Biochemist: A loop phenylalanine sits beside a helix lined with leucines and isoleucines on our target, a prophage protein from Flavobacterium.

The target sequence is: MSTSKINKFLCSFFGHKMITTRNVTNHFKEYQCSCCGLELTNDLKGHKTFLTPELKEINEILISLHHKRHFSV

The starting nanobody is: QVQLVETGGGLVQPGGSLKLSCAASGSISRFLEIGWYRQAPGKQRELVATMIRSYFTYSEDSVKGRFTISRDNAKNTVYLQMNSLKPEDTAVYYCNAWRRGSNGEDYWGQGTQVTVSS

Modelled complex:
Amino acid sequence: MSTSKINKFLCSFFGHKMITTRNVTNHFKEYQCSCCGLELTNDLKGHKTFLTPELKEINEILISLHHKRHFSV
Amino acid sequence: QVQLVETGGGLVQPGGSLKLSCAASGSISRFLEIGWYRQAPGKQRELVATMIRSYFTYSEDSVKGRFTISRDNAKNTVYLQMNSLKPEDTAVYYCNAWRRGSNGEDYWGQGTQVTVSS
Repeated sequence: MSTSKINKFLCSFFGHKMITTRNVTNHFKEYQCSCCGLELTNDLKGHKTFLTPELKEINEILISLHHKRHFSV
Repeated sequence: QVQLVETGGGLVQPGGSLKLSCAASGSISRFLEIGWYRQAPGKQRELVATMIRSYFTYSEDSVKGRFTISRDNAKNTVYLQMNSLKPEDTAVYYCNAWRRGSNGEDYWGQGTQVTVSS
């Protein structure tokens, strides 16, 4: 079942079941609700916030830096 | 082509401070990421602190709270303020910048030596 109004309602009533979908750093992760598909990440203060396209790009850059992609120059 | 030149390294006692500068020969506003890396003898080069999209700053846990990255777009310069220095911070510090692309256009400076020793 794709995301529906019922699943979004149940999450808003009972809370989201967030699972980690990607580790970016020790302090920045990506999450998705297993019920409604809501995507979150961490902000600079460590709180969960929406995984916007801008933050997704930032997280991808952080992963790339930790995998030392720049050393192949 | 953009050239990066690091300055500000030197010998300092534990607990001391240094401010590194990375001067770019061209505009730094076009880079997606610009930041500082370090390499100690016998170790791999590691990320220290970086600035992404001109505003998002990130520092590794080992330096968080002690090192601050900043920029001056008018001078095309990025800074690393290093406080409460420890012998473990001894390394060659490199400035790195890169732009969008599948592999990106990647620019490295020559490095500046920081030595923390009593």

How do they meet?

Structural biologist: The interfaces are generated by modelling and the binding effects are predicted from them, so neither is measured. Numbering runs sequentially along each chain, without an antibody scheme. The binder's CDR2 covers that phenylalanine, target Phe28, along with Leu44 and the helix residues Ile58, Ile61 and Leu62. CDR1, CDR3 and the framework add contacts around it.

Biochemist: With the start as our working design, what do Phe56Tyr in CDR2 and Trp98Asn in CDR3 do together?

Structural biologist: Predicted binding is about the same, so neither is kept. Phe56 lies against target Phe28, Leu44, Ile58 and Leu62, whereas tyrosine retains only Leu44 and Ile58. Trp98 has no steady partner, and asparagine just grazes target Lys68. Elsewhere, binder Glu33 gains a salt bridge while binder Arg53 and Arg100 each lose one, so effects may cancel.

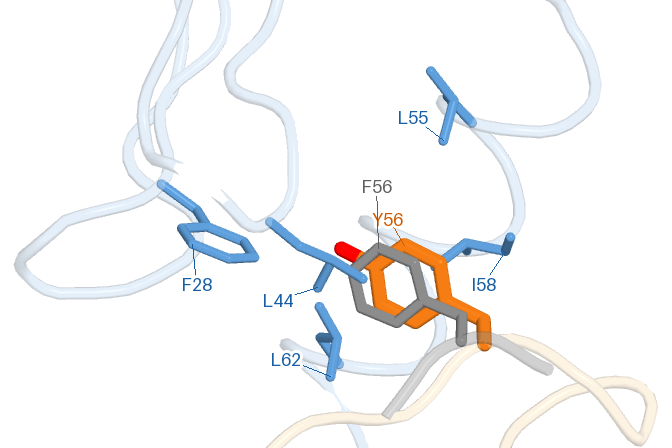
Phe56Tyr is shown with the old side chain gray, the new one orange, and target Phe28, Leu44, Leu55, Ile58 and Leu62 blue. Throughout, dashed lines are the polar contacts of just the one model drawn; the discussion ignores those that don't recur across predictions.

Biochemist: What about Tyr55Trp, next door?

Structural biologist: Predicted affinity increases, and this becomes the working design. Tyrosine contacts and hydrogen bonds to target Glu54. Tryptophan does both and also reaches target Leu44, Leu55 and Ile58. Its larger ring probably covers more hydrophobic surface while still offering a hydrogen bond donor.

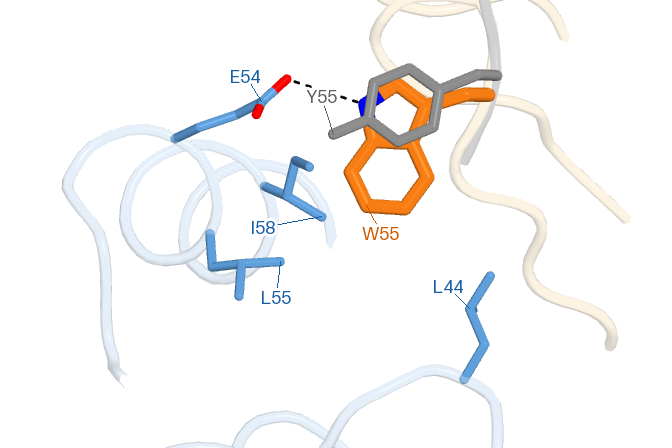
Tyr55Trp is shown with target Leu44, Glu54, Leu55 and Ile58.

Biochemist: And Thr57Ile, also in CDR2?

Structural biologist: It is predicted to bind worse and is dropped. Either side chain only brushes target Leu44, so local contacts don't explain it. The cost may be indirect: despite some gains elsewhere, binder Trp55 loses target Leu55, and binder Tyr58 loses its hydrogen bond and packing with target His66.

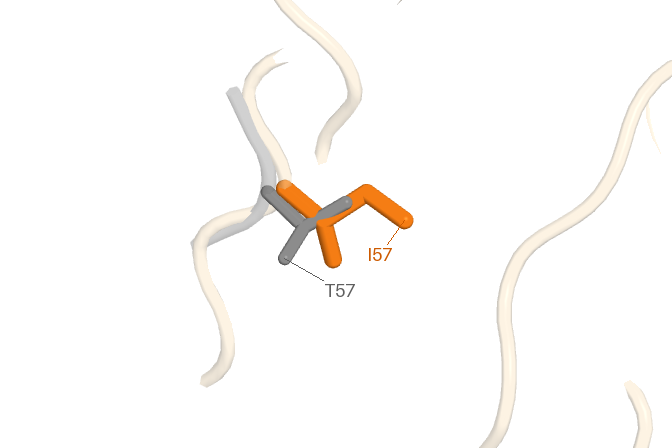
Thr57Ile is shown with no target residue close enough to draw.

Biochemist: What does Arg53Phe do in that loop?

Structural biologist: Predicted affinity hardly moves, so arginine stays. It forms salt bridges with target Glu54 and Glu57 and touches Ile58. Phenylalanine rests against those residues and Ile61, while binder Trp55 loses its hold on Glu54. Added packing may offset the lost polar interactions.

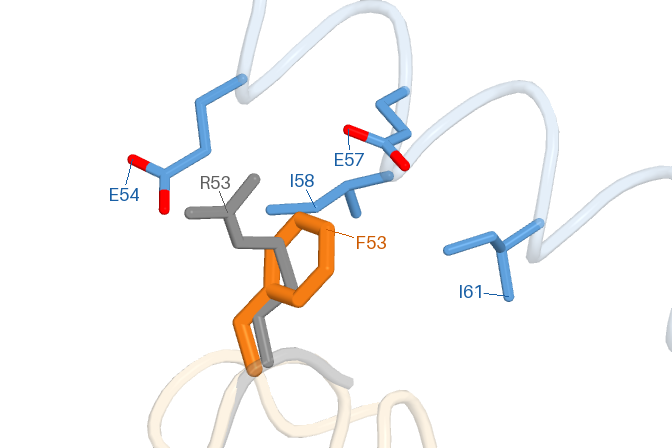
Arg53Phe is shown with target Glu54, Glu57, Ile58 and Ile61.

Biochemist: How does Phe56Leu fare?

Structural biologist: Predicted binding is far weaker, and we keep phenylalanine. The variant cannot be placed reliably, so its contacts are unknown. Leucine is hydrophobic too, but plausibly too small to span the target patch from Phe28 to Ile58.

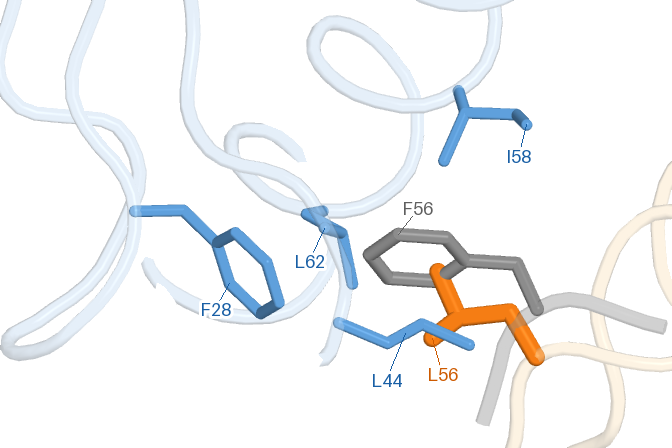
Phe56Leu is shown with target Phe28, Leu44, Ile58 and Leu62.

Biochemist: What happens with Glu33Tyr in CDR1?

Structural biologist: It comes out far ahead in the prediction and becomes the working design. Glutamate touches target Leu65, whereas tyrosine lies against Ile61 and Leu65 and hydrogen bonds to Lys68. A neutral ring probably suits this hydrophobic stretch better than a charge does. Binder framework residues Tyr37 and Gln44 also gain hydrogen bonds, to the target's Leu65 backbone and His70 respectively.

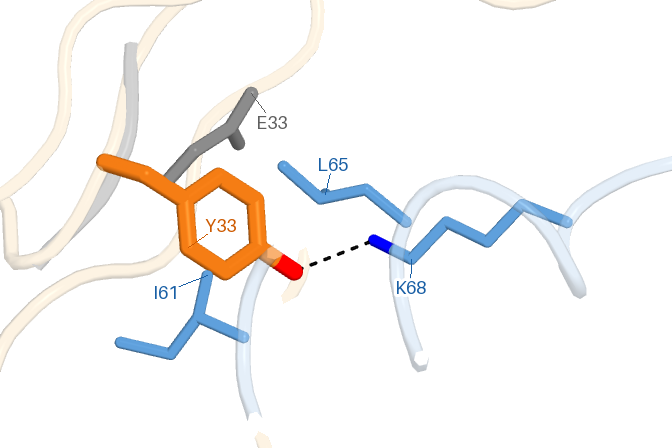
Glu33Tyr is shown with target Ile61, Leu65 and Lys68.

Biochemist: And Asp106Glu in CDR3?

Structural biologist: The prediction is essentially level, so aspartate remains. Its salt bridge with target Lys68 disappears, and the longer glutamate merely skims target Ser72. That suggests the bridge contributes little.

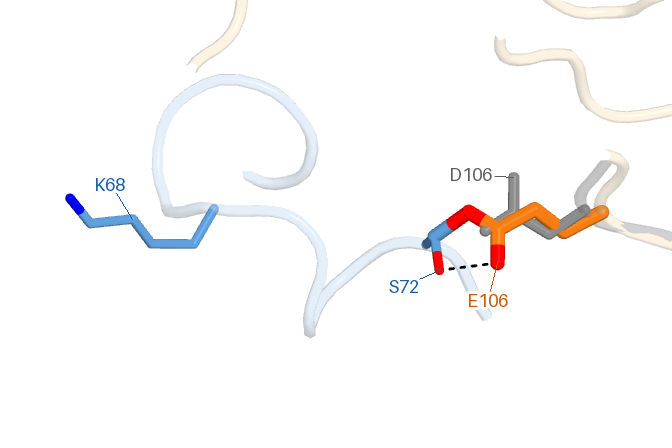
Asp106Glu is shown with target Lys68 and Ser72.

Biochemist: What about Tyr33Phe with Asp106Asn?

Structural biologist: Predicted affinity decreases, and both are discarded. Phenylalanine keeps target Ile61 and Leu65 but lacks the hydroxyl that bonds to Lys68, while asparagine gives up the salt bridge to that lysine. Binder Tyr37 also loses its backbone hydrogen bond. These polar losses may add up, but neither mutation can be blamed alone.

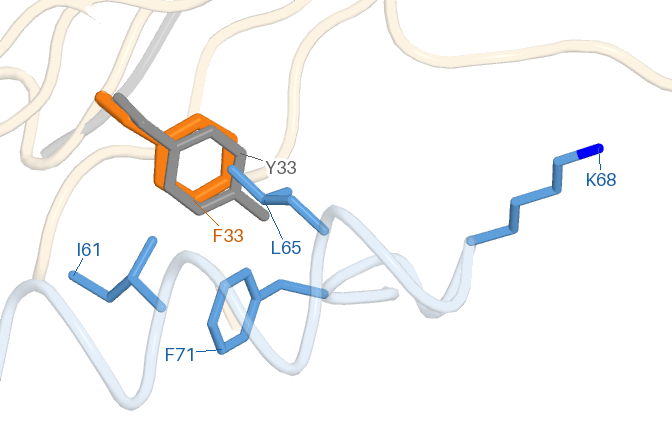
Tyr33Phe is shown with target Ile61, Leu65, Lys68 and Phe71.

Biochemist: What does Trp98Asn do by itself?

Structural biologist: It is predicted to bind about equally well, and tryptophan stays. Neither residue has a persistent target contact here, which fits the result.

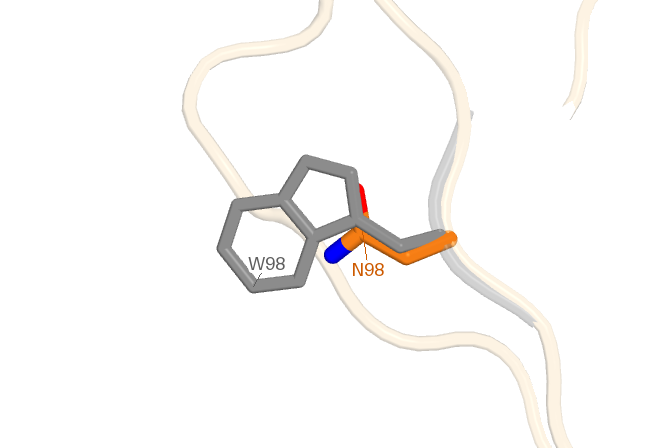
Trp98Asn is shown with no target residue near enough to draw.

Biochemist: How about Thr50Pro and Ser54Gly, both in CDR2?

Structural biologist: Together they are predicted to stabilize the complex, and both enter the working design. The contacts don't readily explain why. Proline touches target Leu65 less than threonine does, and position 54 has no steady partner either way. Binder Tyr58 gains target Leu44, but binder Tyr33 loses Ile61 and its bond to Lys68. Rigid proline and flexible glycine might favor a suitable loop shape, though their contributions can't be separated.

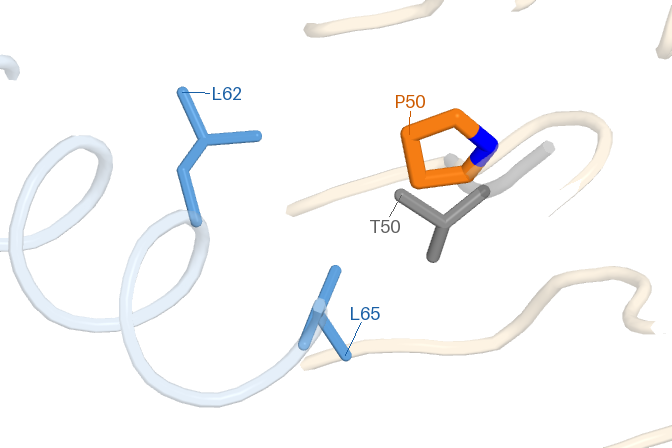
Thr50Pro is shown with target Leu62 and Leu65.

Biochemist: And Leu32Phe in CDR1 with Asn96Leu in CDR3?

Structural biologist: That variant comes out behind in the prediction and is set aside. Leu32 contacts target Ile61, whereas phenylalanine finds no lasting partner. At position 96, a hydrogen bond to target Lys68 gives way to simple packing. Either loss could matter.

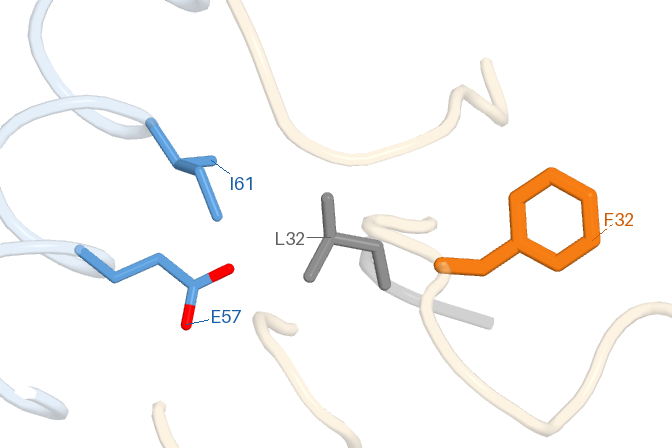
Leu32Phe is shown with target Glu57 and Ile61.

Biochemist: What does Phe56Ile do?

Structural biologist: Predicted affinity decreases sharply, so it is rejected. In the working design, Phe56 meets target Phe28, Leu44, Leu55, Ile58 and Leu62. No dependable arrangement emerges with isoleucine, whose branched shape presumably cannot replace a broad, flat ring.

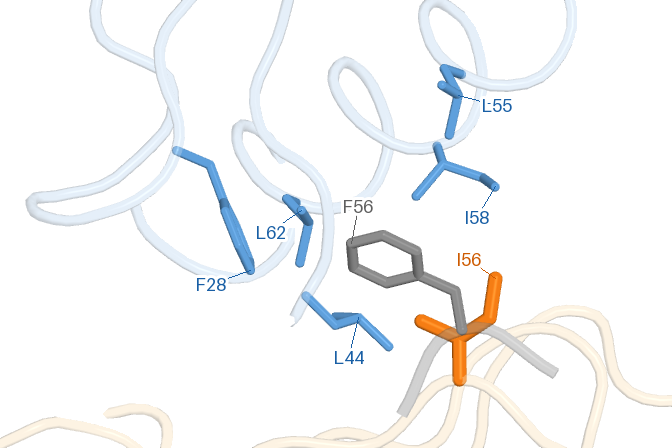
Phe56Ile is shown with target Phe28, Leu44, Leu55, Ile58 and Leu62.

Biochemist: What if Leu32Phe and Phe56Leu are combined?

Structural biologist: The pair is predicted to bind far worse and is not kept. It alters the residues facing target Ile61 and the Phe28 patch, and the new contacts are uncertain. Phe56Leu alone is very costly in an earlier design, so it may suffice to explain this.

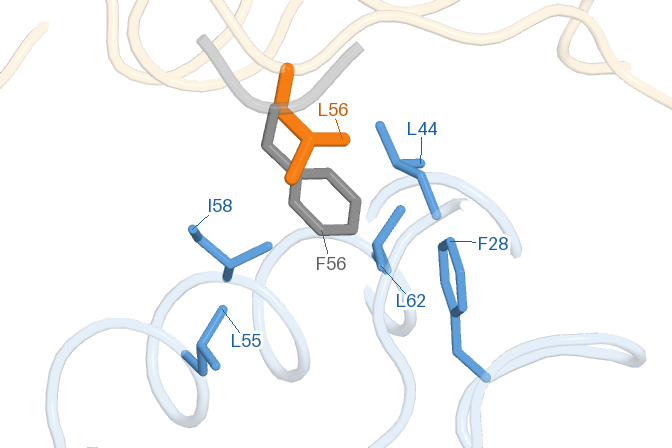
Phe56Leu is shown with target Phe28, Leu44, Leu55, Ile58 and Leu62.

Biochemist: And Phe56Gly?

Structural biologist: It is predicted to destabilize the complex greatly, so the working design stands. The model settles on no trustworthy placement. Removing the side chain would presumably leave the target's hydrophobic patch uncovered and could loosen CDR2.

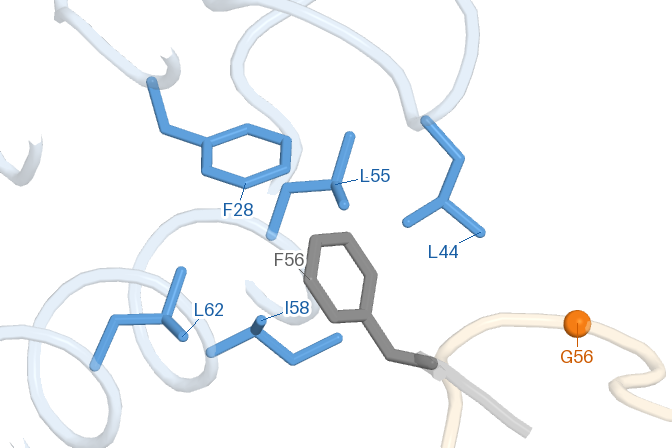
Phe56Gly, laid onto the earlier design's pose, is shown with target Phe28, Leu44, Leu55, Ile58 and Leu62.

Biochemist: How does Thr57Trp compare?

Structural biologist: Predicted binding is practically unchanged, and threonine stays. Like threonine, tryptophan only grazes target Leu44. Since this large ring is tolerated, bulk alone is unlikely to explain the isoleucine result.

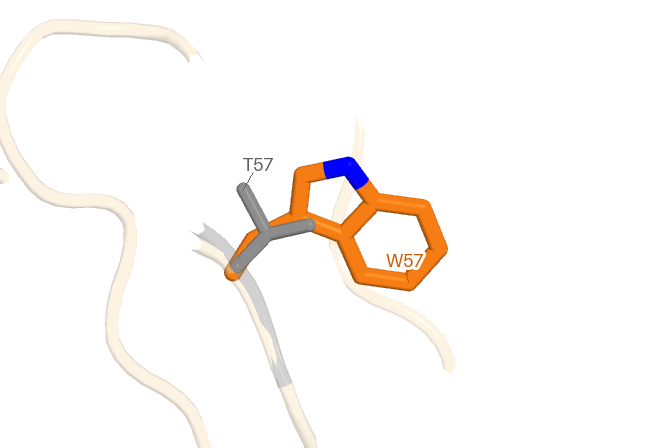
Thr57Trp is shown with no target residue within drawing range.

Biochemist: What about Leu32Phe with Arg53Ile?

Structural biologist: Predicted binding is much weaker, and neither is adopted. There is no reliable structure to inspect. Isoleucine cannot form arginine's salt bridges to target Glu54 and Glu57, but Arg53Phe gives those up without a net cost. Isoleucine's shape, a disturbed contact between binder position 32 and target Ile61, or both could be responsible.

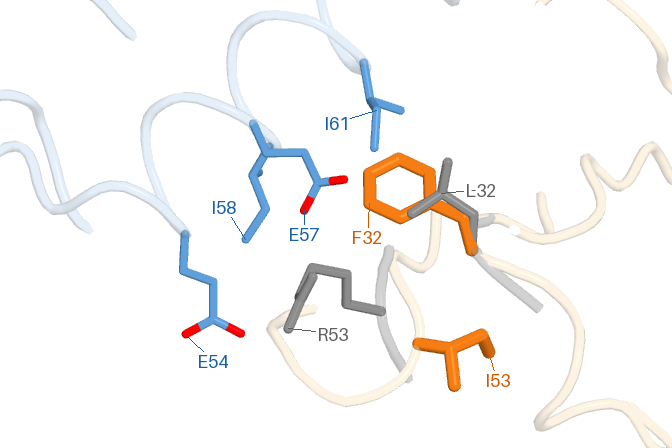
Arg53Ile and Leu32Phe, laid onto the earlier design's pose, are shown with target Glu54, Glu57, Ile58 and Ile61.

Biochemist: And Phe56Arg with Asn96Asp?

Structural biologist: This variant falls far behind in the prediction and is dropped. Its placement is unresolved, so we can't tell whether aspartate keeps Asn96's hydrogen bond to target Lys68. Arginine would bring a charge to the hydrophobic patch under Phe56, a likely cause, though not one tested alone.

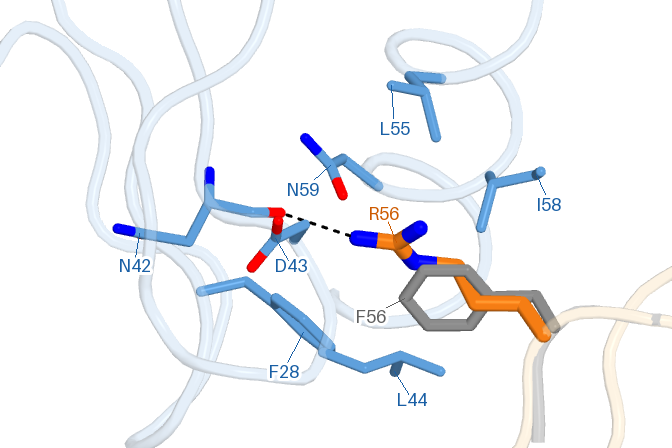
Phe56Arg is shown with target residues including Phe28, Leu44, Leu55 and Ile58.

Biochemist: Which design is best overall?

Structural biologist: The one carrying Glu33Tyr, Thr50Pro, Ser54Gly and Tyr55Trp. It is predicted to bind far better than the start, with moderate confidence in the modelled interface.

Its sequence is: QVQLVETGGGLVQPGGSLKLSCAASGSISRFLYIGWYRQAPGKQRELVAPMIRGWFTYSEDSVKGRFTISRDNAKNTVYLQMNSLKPEDTAVYYCNAWRRGSNGEDYWGQGTQVTVSS

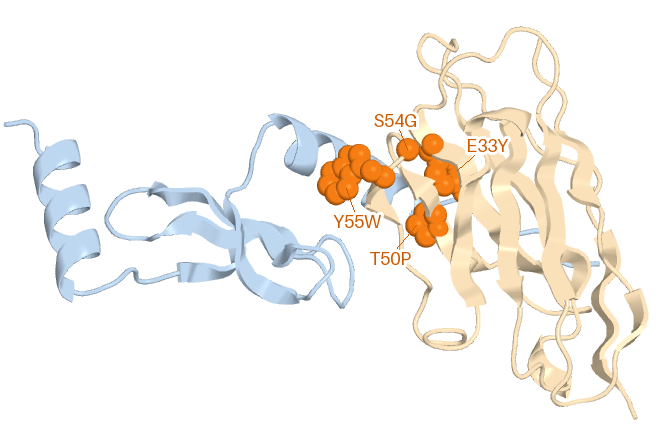
The final complex shows the target in pale blue and the binder in pale orange, with side chains that differ from the start as orange spheres.

Biochemist: So what does this target want from a binder?

Structural biologist: The predictions favor aromatic cover for its hydrophobic helix face and neighboring loops. Binder Phe56 is central, with Ile52 and Tyr58 sharing the surface around target Phe28, Leu44, Ile58 and Leu62. Tryptophan at binder position 55 extends that cover while bonding to target Glu54, and tyrosine is preferred over glutamate at 33, beside target Leu65. Proline at 50 and glycine at 54 are favored as a pair.

The polar edges seem more forgiving. Binder Arg53 pairs with target Glu54 and Glu57, and binder Asp106 with target Lys68, yet phenylalanine at 53 or glutamate at 106 does about as well.

Above all, the predictions argue against leucine, isoleucine or glycine at binder position 56. Arginine there also fares badly and tyrosine is tolerated, though each is seen only alongside another mutation. They also disfavor isoleucine at 57 and every tested combination containing Leu32Phe, so leucine remains the safer partner for target Ile61.